# Mutating an antibody Fv against a dinitrogenase cofactor biosynthesis domain

The starting design is an antibody Fv modelled against a bacterial dinitrogenase iron-molybdenum cofactor biosynthesis domain-containing protein. All structures and outcomes here are computed predictions, untested by experiment.

Target: MKIAIPIAGGTLCQHFGHCEQFALLDVDEAGGRVGAMSLHIPPPHEPGVLPKWLAELGVGLVIAGGMGQRAQAIFSEHGVKVVVGAQGGTPQEIAKAYLGGKLTTGPNACDH

Starting design: VH: EVQLVESGGGLVQPGGSLRLSCAASGFTFSSSIMVWVRQAPGKGLEWVAFIASGGSKTYYADTMKGRFTISRDNSKNTLYLQMNSLRAEDTAVYYCTRDPWLDGGDLVWGQGTLVTVSS VL: DIQMTQSPSSLSASVGDRVTITCSASSSVPYNYWYQQKPGKSPKPWIYRTSNLQSGVPSRFSGSGSGTDFTLTISSLQPEDFATYYCQHESFHKWTFGQGTKVEIK

Folding the sequences together gives this model.
Amino acid sequence: MKIAIPIAGGTLCQHFGHCEQFALLDVDEAGGRVGAMSLHIPPPHEPGVLPKWLAELGVGLVIAGGMGQRAQAIFSEHGVKVVVGAQGGTPQEIAKAYLGGKLTTGPNACDH
Amino acid sequence: EVQLVESGGGLVQPGGSLRLSCAASGFTFSSSIMVWVRQAPGKGLEWVAFIASGGSKTYYADTMKGRFTISRDNSKNTLYLQMNSLRAEDTAVYYCTRDPWLDGGDLVWGQGTLVTVSS
Amino acid sequence: DIQMTQSPSSLSASVGDRVTITCSASSSVPYNYWYQQKPGKSPKPWIYRTSNLQSGVPSRFSGSGSGTDFTLTISSLQPEDFATYYCQHESFHKWTFGQGTKVEIK
Repeated sequence: MKIAIPIAGGTLCQHFGHCEQFALLDVDEAGGRVGAMSLHIPPPHEPGVLPKWLAELGVGLVIAGGMGQRAQAIFSEHGVKVVVGAQGGTPQEIAKAYLGGKLTTGPNACDH
Repeated sequence: EVQLVESGGGLVQPGGSLRLSCAASGFTFSSSIMVWVRQAPGKGLEWVAFIASGGSKTYYADTMKGRFTISRDNSKNTLYLQMNSLRAEDTAVYYCTRDPWLDGGDLVWGQGTLVTVSS
Repeated sequence: DIQMTQSPSSLSASVGDRVTITCSASSSVPYNYWYQQKPGKSPKPWIYRTSNLQSGVPSRFSGSGSGTDFTLTISSLQPEDFATYYCQHESFHKWTFGQGTKVEIK
């Protein structure tokens, strides 16, 4: 199972749909480890394309700074969990903090 | 108010089949991930199956894999569990519930439906 | 897979006692959930994301913990609190329950 994190310049991109790449991290929850990371250039942004694409790559969780409610609903259609309000860091730092129960979150960056 | 009502339980012989239903009301069923959980008499809780809100993505506990099928009809606000090749160890009360994922709001479990597998 | 092990399996306590139930995960998890179940009834969601009380749960209940170790505490046990309590974790799509802790009248 994989965690996906949108990035720009090697760190969290605040807007899910406007990132340069997605970092996909292999996760071994039974061993408590973040494993291999791969970088993926997203397909062109169209409604529903990113959630479906990430689900097909085996993503079980997305951790983002901001994500609109429509995108969150499409992830739910594919059984992908979402954490919003992540505030920064490298993908490895964010995934490790999440697994250890140490990830702090702020407001959804896409909320007003 | 949020309600989940399971039905379709009963007595069935080993090797038999049964289809459980869960009628949902009071929340947006078509946006909800749904789960079946069971409890054998005098025992603890055991996860059975998970279905994404779109209905196409499903996951099962290893002991049910290949024998049970979770499905949903969003137009009827109904969750299903098709159980085939039933065994004595499948005897349990079966509950449906909404996956809570970070949300603490209007979460409820149904009252359960009893499945008894006996010769 | 992650196992959730509760301790104790059962306990006897008097009204007014402070009660602590522990739940240990086989490896670190981000948070856990707690459920209360009374005989003949369905489980009730009780505490979500480790420390957040579900609506209607009395303030004498609290949840805490991180990593592998989580607790449910009742600061002053009341007659309506005698029940079985289950801890639970969700790994993406898979749910894992502890074996339960039965709280009985002394």

Each chain is numbered sequentially. Binder residues are marked HC (heavy chain) or LC (light chain), and unmarked residues belong to the target.

CDR-H2 lies against the helix end formed by Ser76, Glu77 and His78. On the following strand, Lys81 forms salt bridges with HC Asp99 and LC Glu90, while HC Trp101 hydrogen-bonds to the Val82 backbone. LC Phe92 rests on a largely hydrophobic patch that includes Met1, Ile3, Val27 and Leu61, and CDR-L1 touches Tyr98. Each round is compared with the baseline, the best design so far.

Round 1. In the variant with HC I33S and LC F92W, predicted recognition of the target is far poorer than in the starting design. HC Ile33 originally grazes Ser76, Gly79 and Lys81, and LC Phe92 covers the hydrophobic patch. The variant cannot be placed reliably on the target. The larger indole may not fit the patch, or serine may leave a gap, but the two effects cannot be separated.

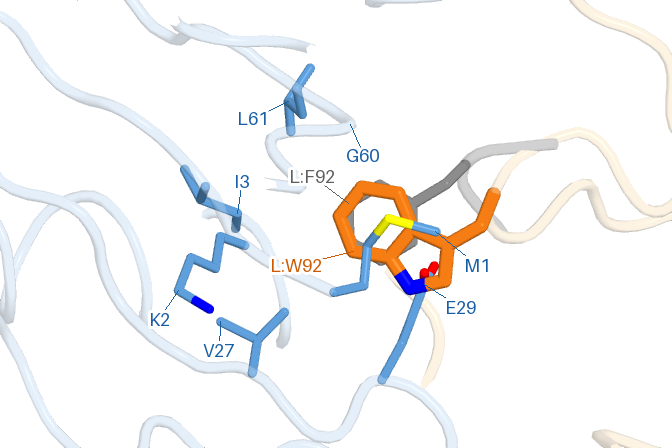
LC F92W near target Met1, Ile3, Val27 and Leu61, with the old side chain gray, the new one orange and target residues blue. Throughout, dashed lines are the polar contacts of just the one model drawn; a bond that most other predictions lack is treated as absent in the text.

Round 2. When the binder takes on HC S53G, the predicted result is an improvement in binding. The serine hydroxyl's hydrogen bonds disappear, but glycine keeps the backbone bond to Ser76 and adds one to Glu77. HC Ile33 settles against Ser76 and Gly79, although a few contacts elsewhere lapse. Removing the side chain probably lets the loop fit the helix end more closely. This variant becomes the baseline.

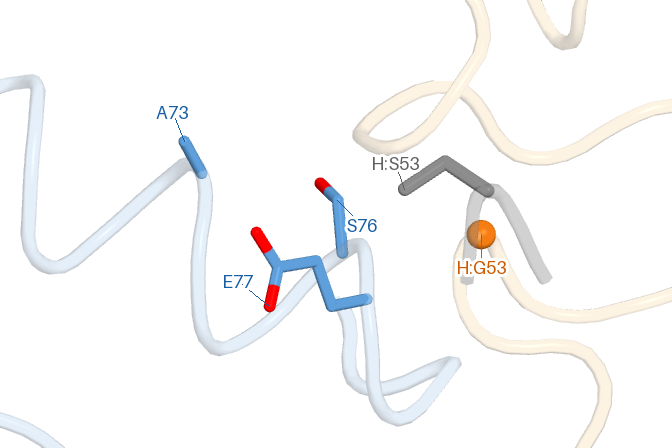
HC S53G beside target Ala73, Ser76 and Glu77.

Round 3. HC S31T with HC I33L is predicted to weaken binding greatly. Threonine packs against Ala73 and Glu77, which serine only brushed, but leucine gives up isoleucine's contact with Gly79. HC Phe50 also loses Gly79, and HC Ala52 loses His78. The pair appears to unseat CDR-H2, though neither mutation can be blamed individually.

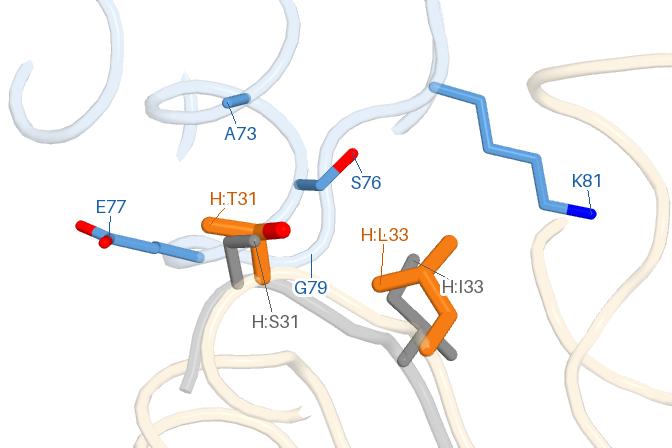
HC S31T and I33L with target Ala73, Ser76, Glu77, Gly79 and Lys81.

Round 4. With HC K57R and LC E90D installed, the design is expected to be a superior binder. In the baseline, HC Lys57 hydrogen-bonds to the Ala55 backbone. Arginine, whose guanidinium offers several donors, also reaches the backbones of Val59 and Gly79. The shorter LC Asp90 keeps the Lys81 salt bridge. The new bonds are a plausible source of the gain, though arginine is not tested alone. Both mutations enter the baseline.

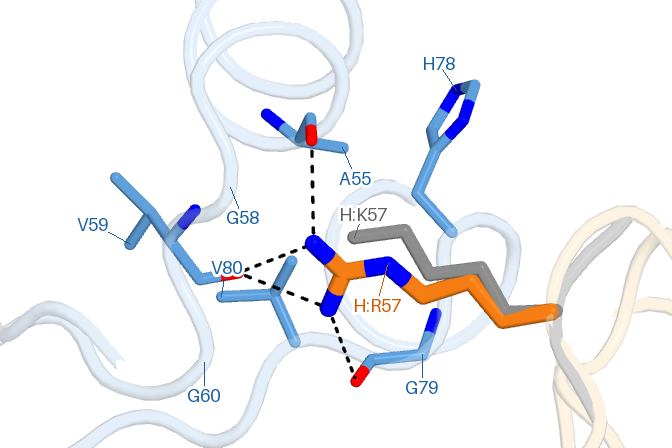
HC K57R among target Ala55, Val59 and Gly79.

Round 5. After HC G55P, predicted affinity is reduced. Glycine only skims Glu77 and proline makes no lasting contact, so the contacts explain little. Proline may restrict a backbone conformation that the CDR-H2 turn needs.

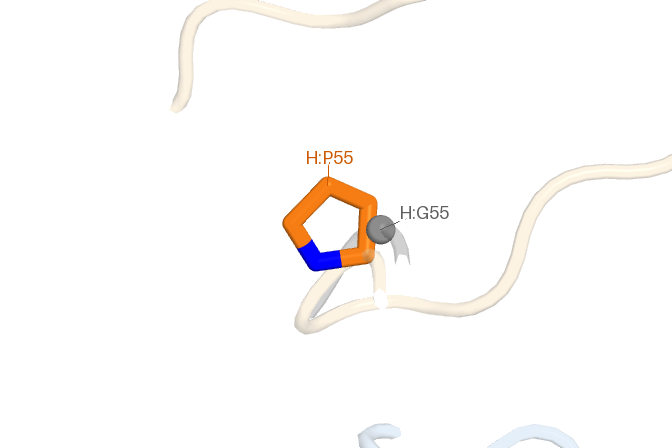
HC G55P, with no target residue near enough to be drawn.

Round 6. If the binder undergoes HC G53D, its complex is predicted to form far less readily. Glycine's backbone bonds to Ser76 and Glu77 give way to a model with no dependable binding position. Since serine also does worse than glycine, space here is probably tight, and aspartate adds negative charge near Glu77.

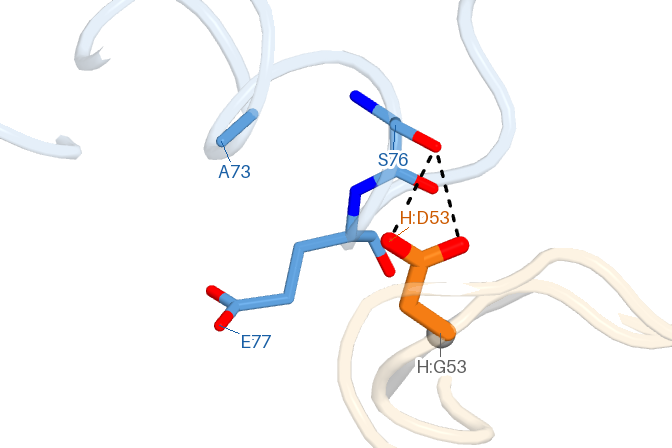
HC G53D beside target Ala73, Ser76 and Glu77.

Round 7. In the LC P30M variant, predicted recognition is improved over the baseline. Proline packs only against Tyr98, whereas methionine also reaches Gly101 and Leu103 in the loop beyond that helix. HC Leu102 gains contact with Gln72, while LC Phe92 loses Gly60. A long, flexible, nonpolar side chain seems to suit this surface, and the mutation joins the baseline.

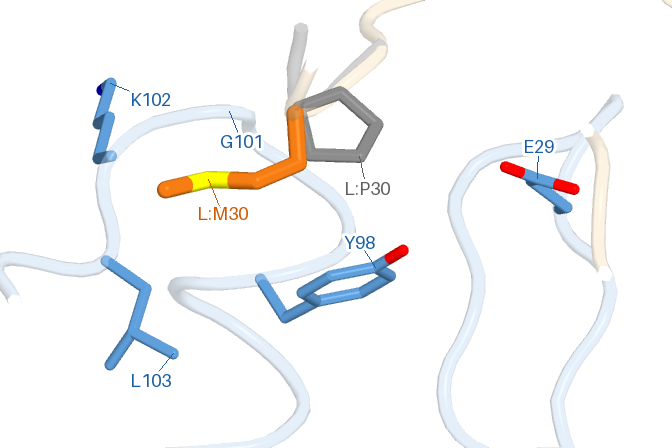
LC P30M with target Tyr98, Gly101 and Leu103.

Round 8. Giving the binder HC R57I results in a large predicted loss of binding. Isoleucine's side chain cannot replace arginine's hydrogen bonds to Ala55, Val59 and Gly79, and the model finds no convincing arrangement of the complex. The site appears to call for a long hydrogen-bond donor.

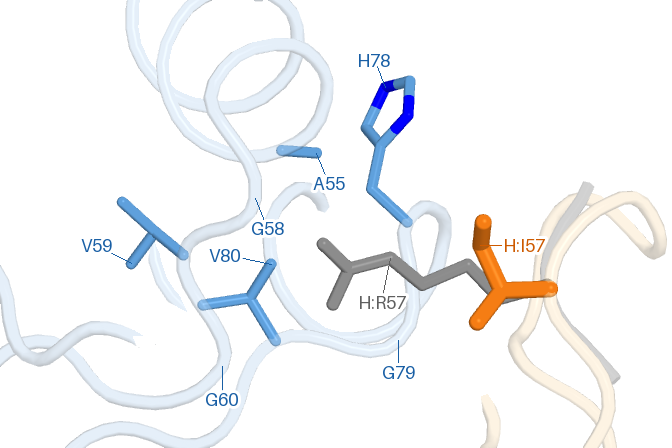
HC R57I, laid onto the baseline's pose, near target Ala55, Val59 and Gly79.

Round 9. LC V29H is predicted to leave binding about unchanged. Histidine, like valine, makes only glancing contact with Leu99 and Gly101, suggesting a peripheral position. The baseline keeps valine.

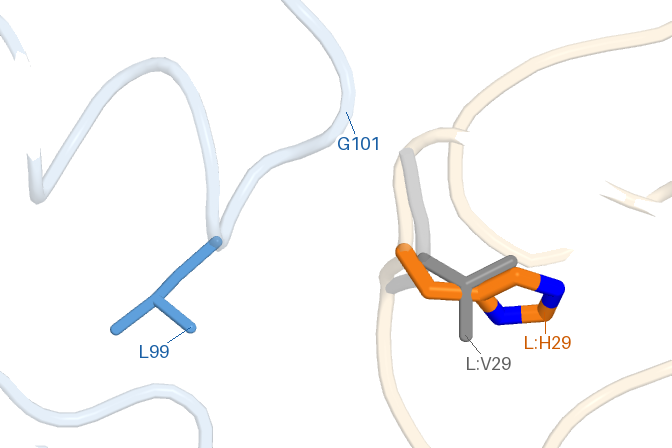
LC V29H near target Leu99 and Gly101.

Round 10. With LC V29L installed, the design is expected to be a roughly equivalent binder. Leucine brushes Gly101 and no longer touches Leu99. Neither replacement for valine engages the target firmly, which may explain their small effect, and valine stays.

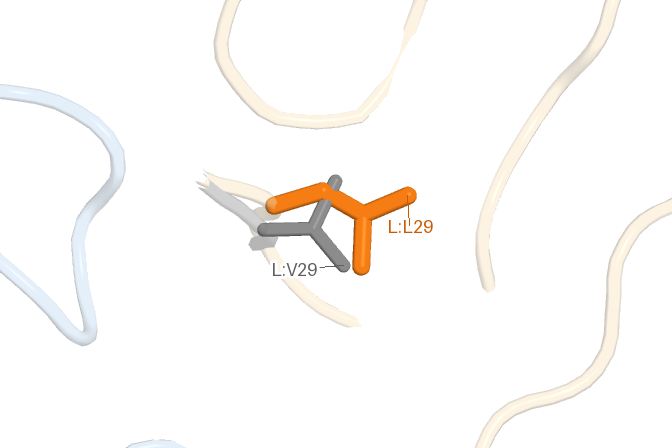
LC V29L, with no target residue close enough to appear.

Round 11. Following HC D99E, computed affinity is reduced. Glutamate keeps the salt bridge and also packs against Lys81, but HC Trp101 loses both its contact with Lys81 and its hydrogen bond to the Val82 backbone. The extra methylene probably preserves the charge pair at the expense of the neighboring tryptophan's fit.

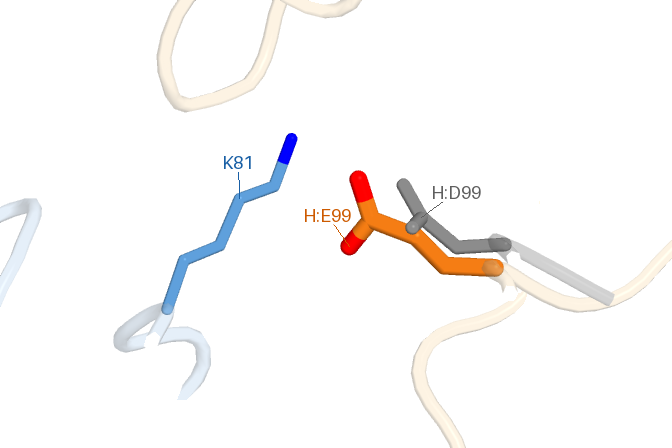
HC D99E and target Lys81.

Round 12. If the binder undergoes LC S28G and LC D90E, its complex is predicted to form about as readily. Serine's packing on Gly100 becomes a light touch along Leu99 to Gly101, and the restored glutamate still pairs with Lys81. LC Gly67 gains a backbone bond to Gly101, while LC Met30 loses contact there. Either acid seems workable at LC position 90, although compensation between the mutations is possible. Neither is carried forward.

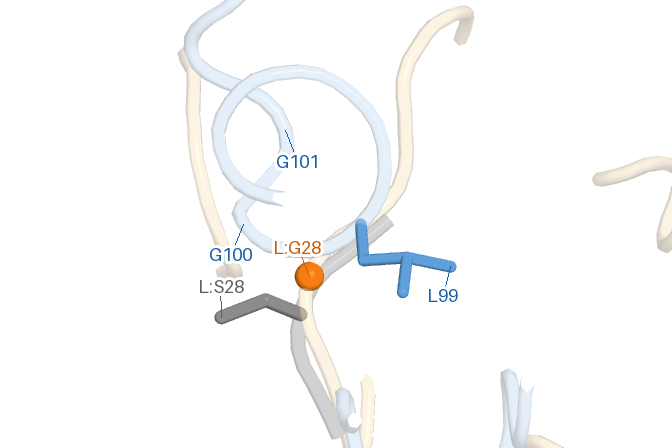
LC S28G beside target Leu99, Gly100 and Gly101.

Round 13. In the LC R49K variant, predicted recognition is about equal to that of the baseline. Neither side chain at this CDR-L2 position engages the target consistently, and the charge is conserved. Arginine is retained.

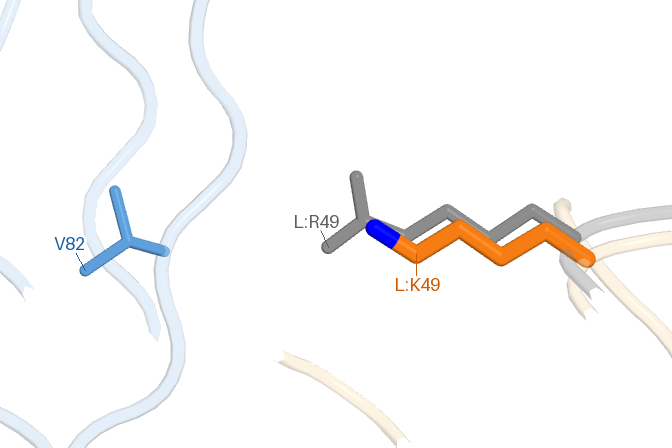
LC R49K near target Val82.

Round 14. When the binder takes on HC G54D and HC Y59F, the predicted result is a loss of binding. Aspartate keeps the backbone bond to Glu77, packs against it and hydrogen-bonds to His78, while phenylalanine loses tyrosine's faint contact with Met1. HC Arg57 also loses its bond to Ala55 and its packing on Gly79. That disturbance, or repulsion from Glu77, may outweigh the additions, but neither mutation is isolated.

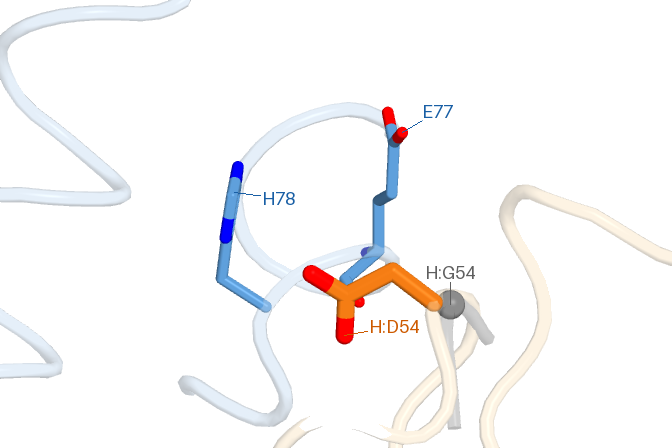
HC G54D with target Glu77 and His78.

Round 15. HC A52Y is predicted to weaken binding greatly. Alanine packs against His78, whereas tyrosine leaves it and spreads over Ser76, Gly79, Val80 and Lys81. HC Ile33 loses Ser76 and Gly79, and HC Phe50 loses Gly79. The ring apparently makes its contacts by displacing its neighbors.

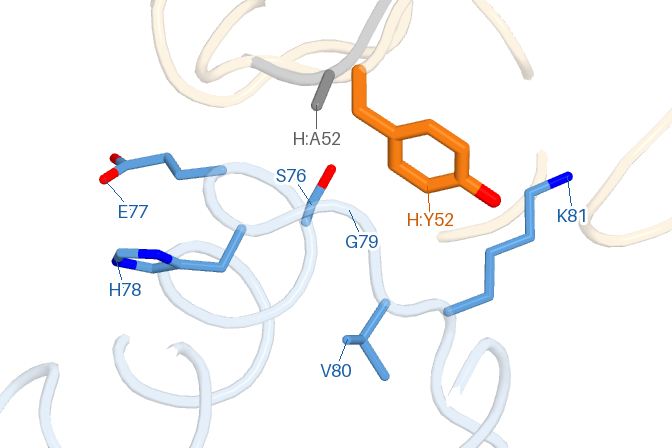
HC A52Y against target Ser76, Gly79, Val80 and Lys81.

Round 16. With HC A52T installed, the design is expected to be a far inferior binder. Threonine keeps His78 and adds Gly79, but HC Phe50 and HC Arg57 both lose hold of Gly79. As with tyrosine, a side chain larger than alanine seems to crowd this loop.

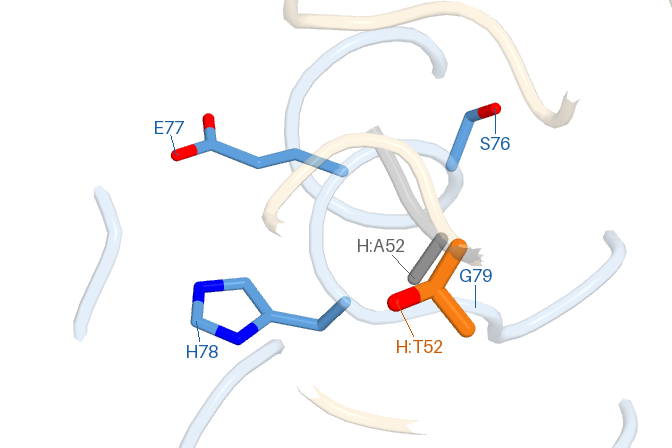
HC A52T against target His78 and Gly79.

The best design is the baseline reached in round 7, carrying HC S53G, HC K57R, LC E90D and LC P30M. Its interface is modelled with confidence, and it is predicted to bind far better than the starting design.

Final design: VH: EVQLVESGGGLVQPGGSLRLSCAASGFTFSSSIMVWVRQAPGKGLEWVAFIAGGGSRTYYADTMKGRFTISRDNSKNTLYLQMNSLRAEDTAVYYCTRDPWLDGGDLVWGQGTLVTVSS VL: DIQMTQSPSSLSASVGDRVTITCSASSSVMYNYWYQQKPGKSPKPWIYRTSNLQSGVPSRFSGSGSGTDFTLTISSLQPEDFATYYCQHDSFHKWTFGQGTKVEIK

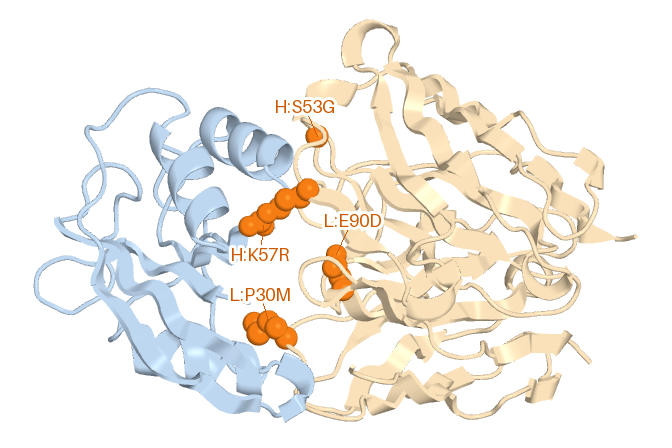
The final complex, with the target pale blue, the binder pale orange and side chains that differ from the start as orange spheres.

Against this target, the predictions favor a compact CDR-H2 at the helix end from Ser76 to His78: alanine at HC 52, glycine at HC 53 for backbone hydrogen bonding, and the original glycines at HC 54 and 55. They favor arginine at HC 57 to bond with the backbone around Ala55, Val59 and Gly79, and methionine at LC 30 to span Tyr98 to Leu103. Lys81 is best met by aspartate at HC 99, which leaves HC Trp101 in place, and apparently by either acid at LC 90. HC Ile33 and LC Phe92 supply nonpolar packing and are sensibly kept, though they were changed only in pairs of mutations. LC 29 and 49 tolerate the substitutions tried. The changes to avoid are added bulk at HC 52, acid or proline in the CDR-H2 turn, a nonpolar replacement for HC Arg57, and a longer acid at HC 99.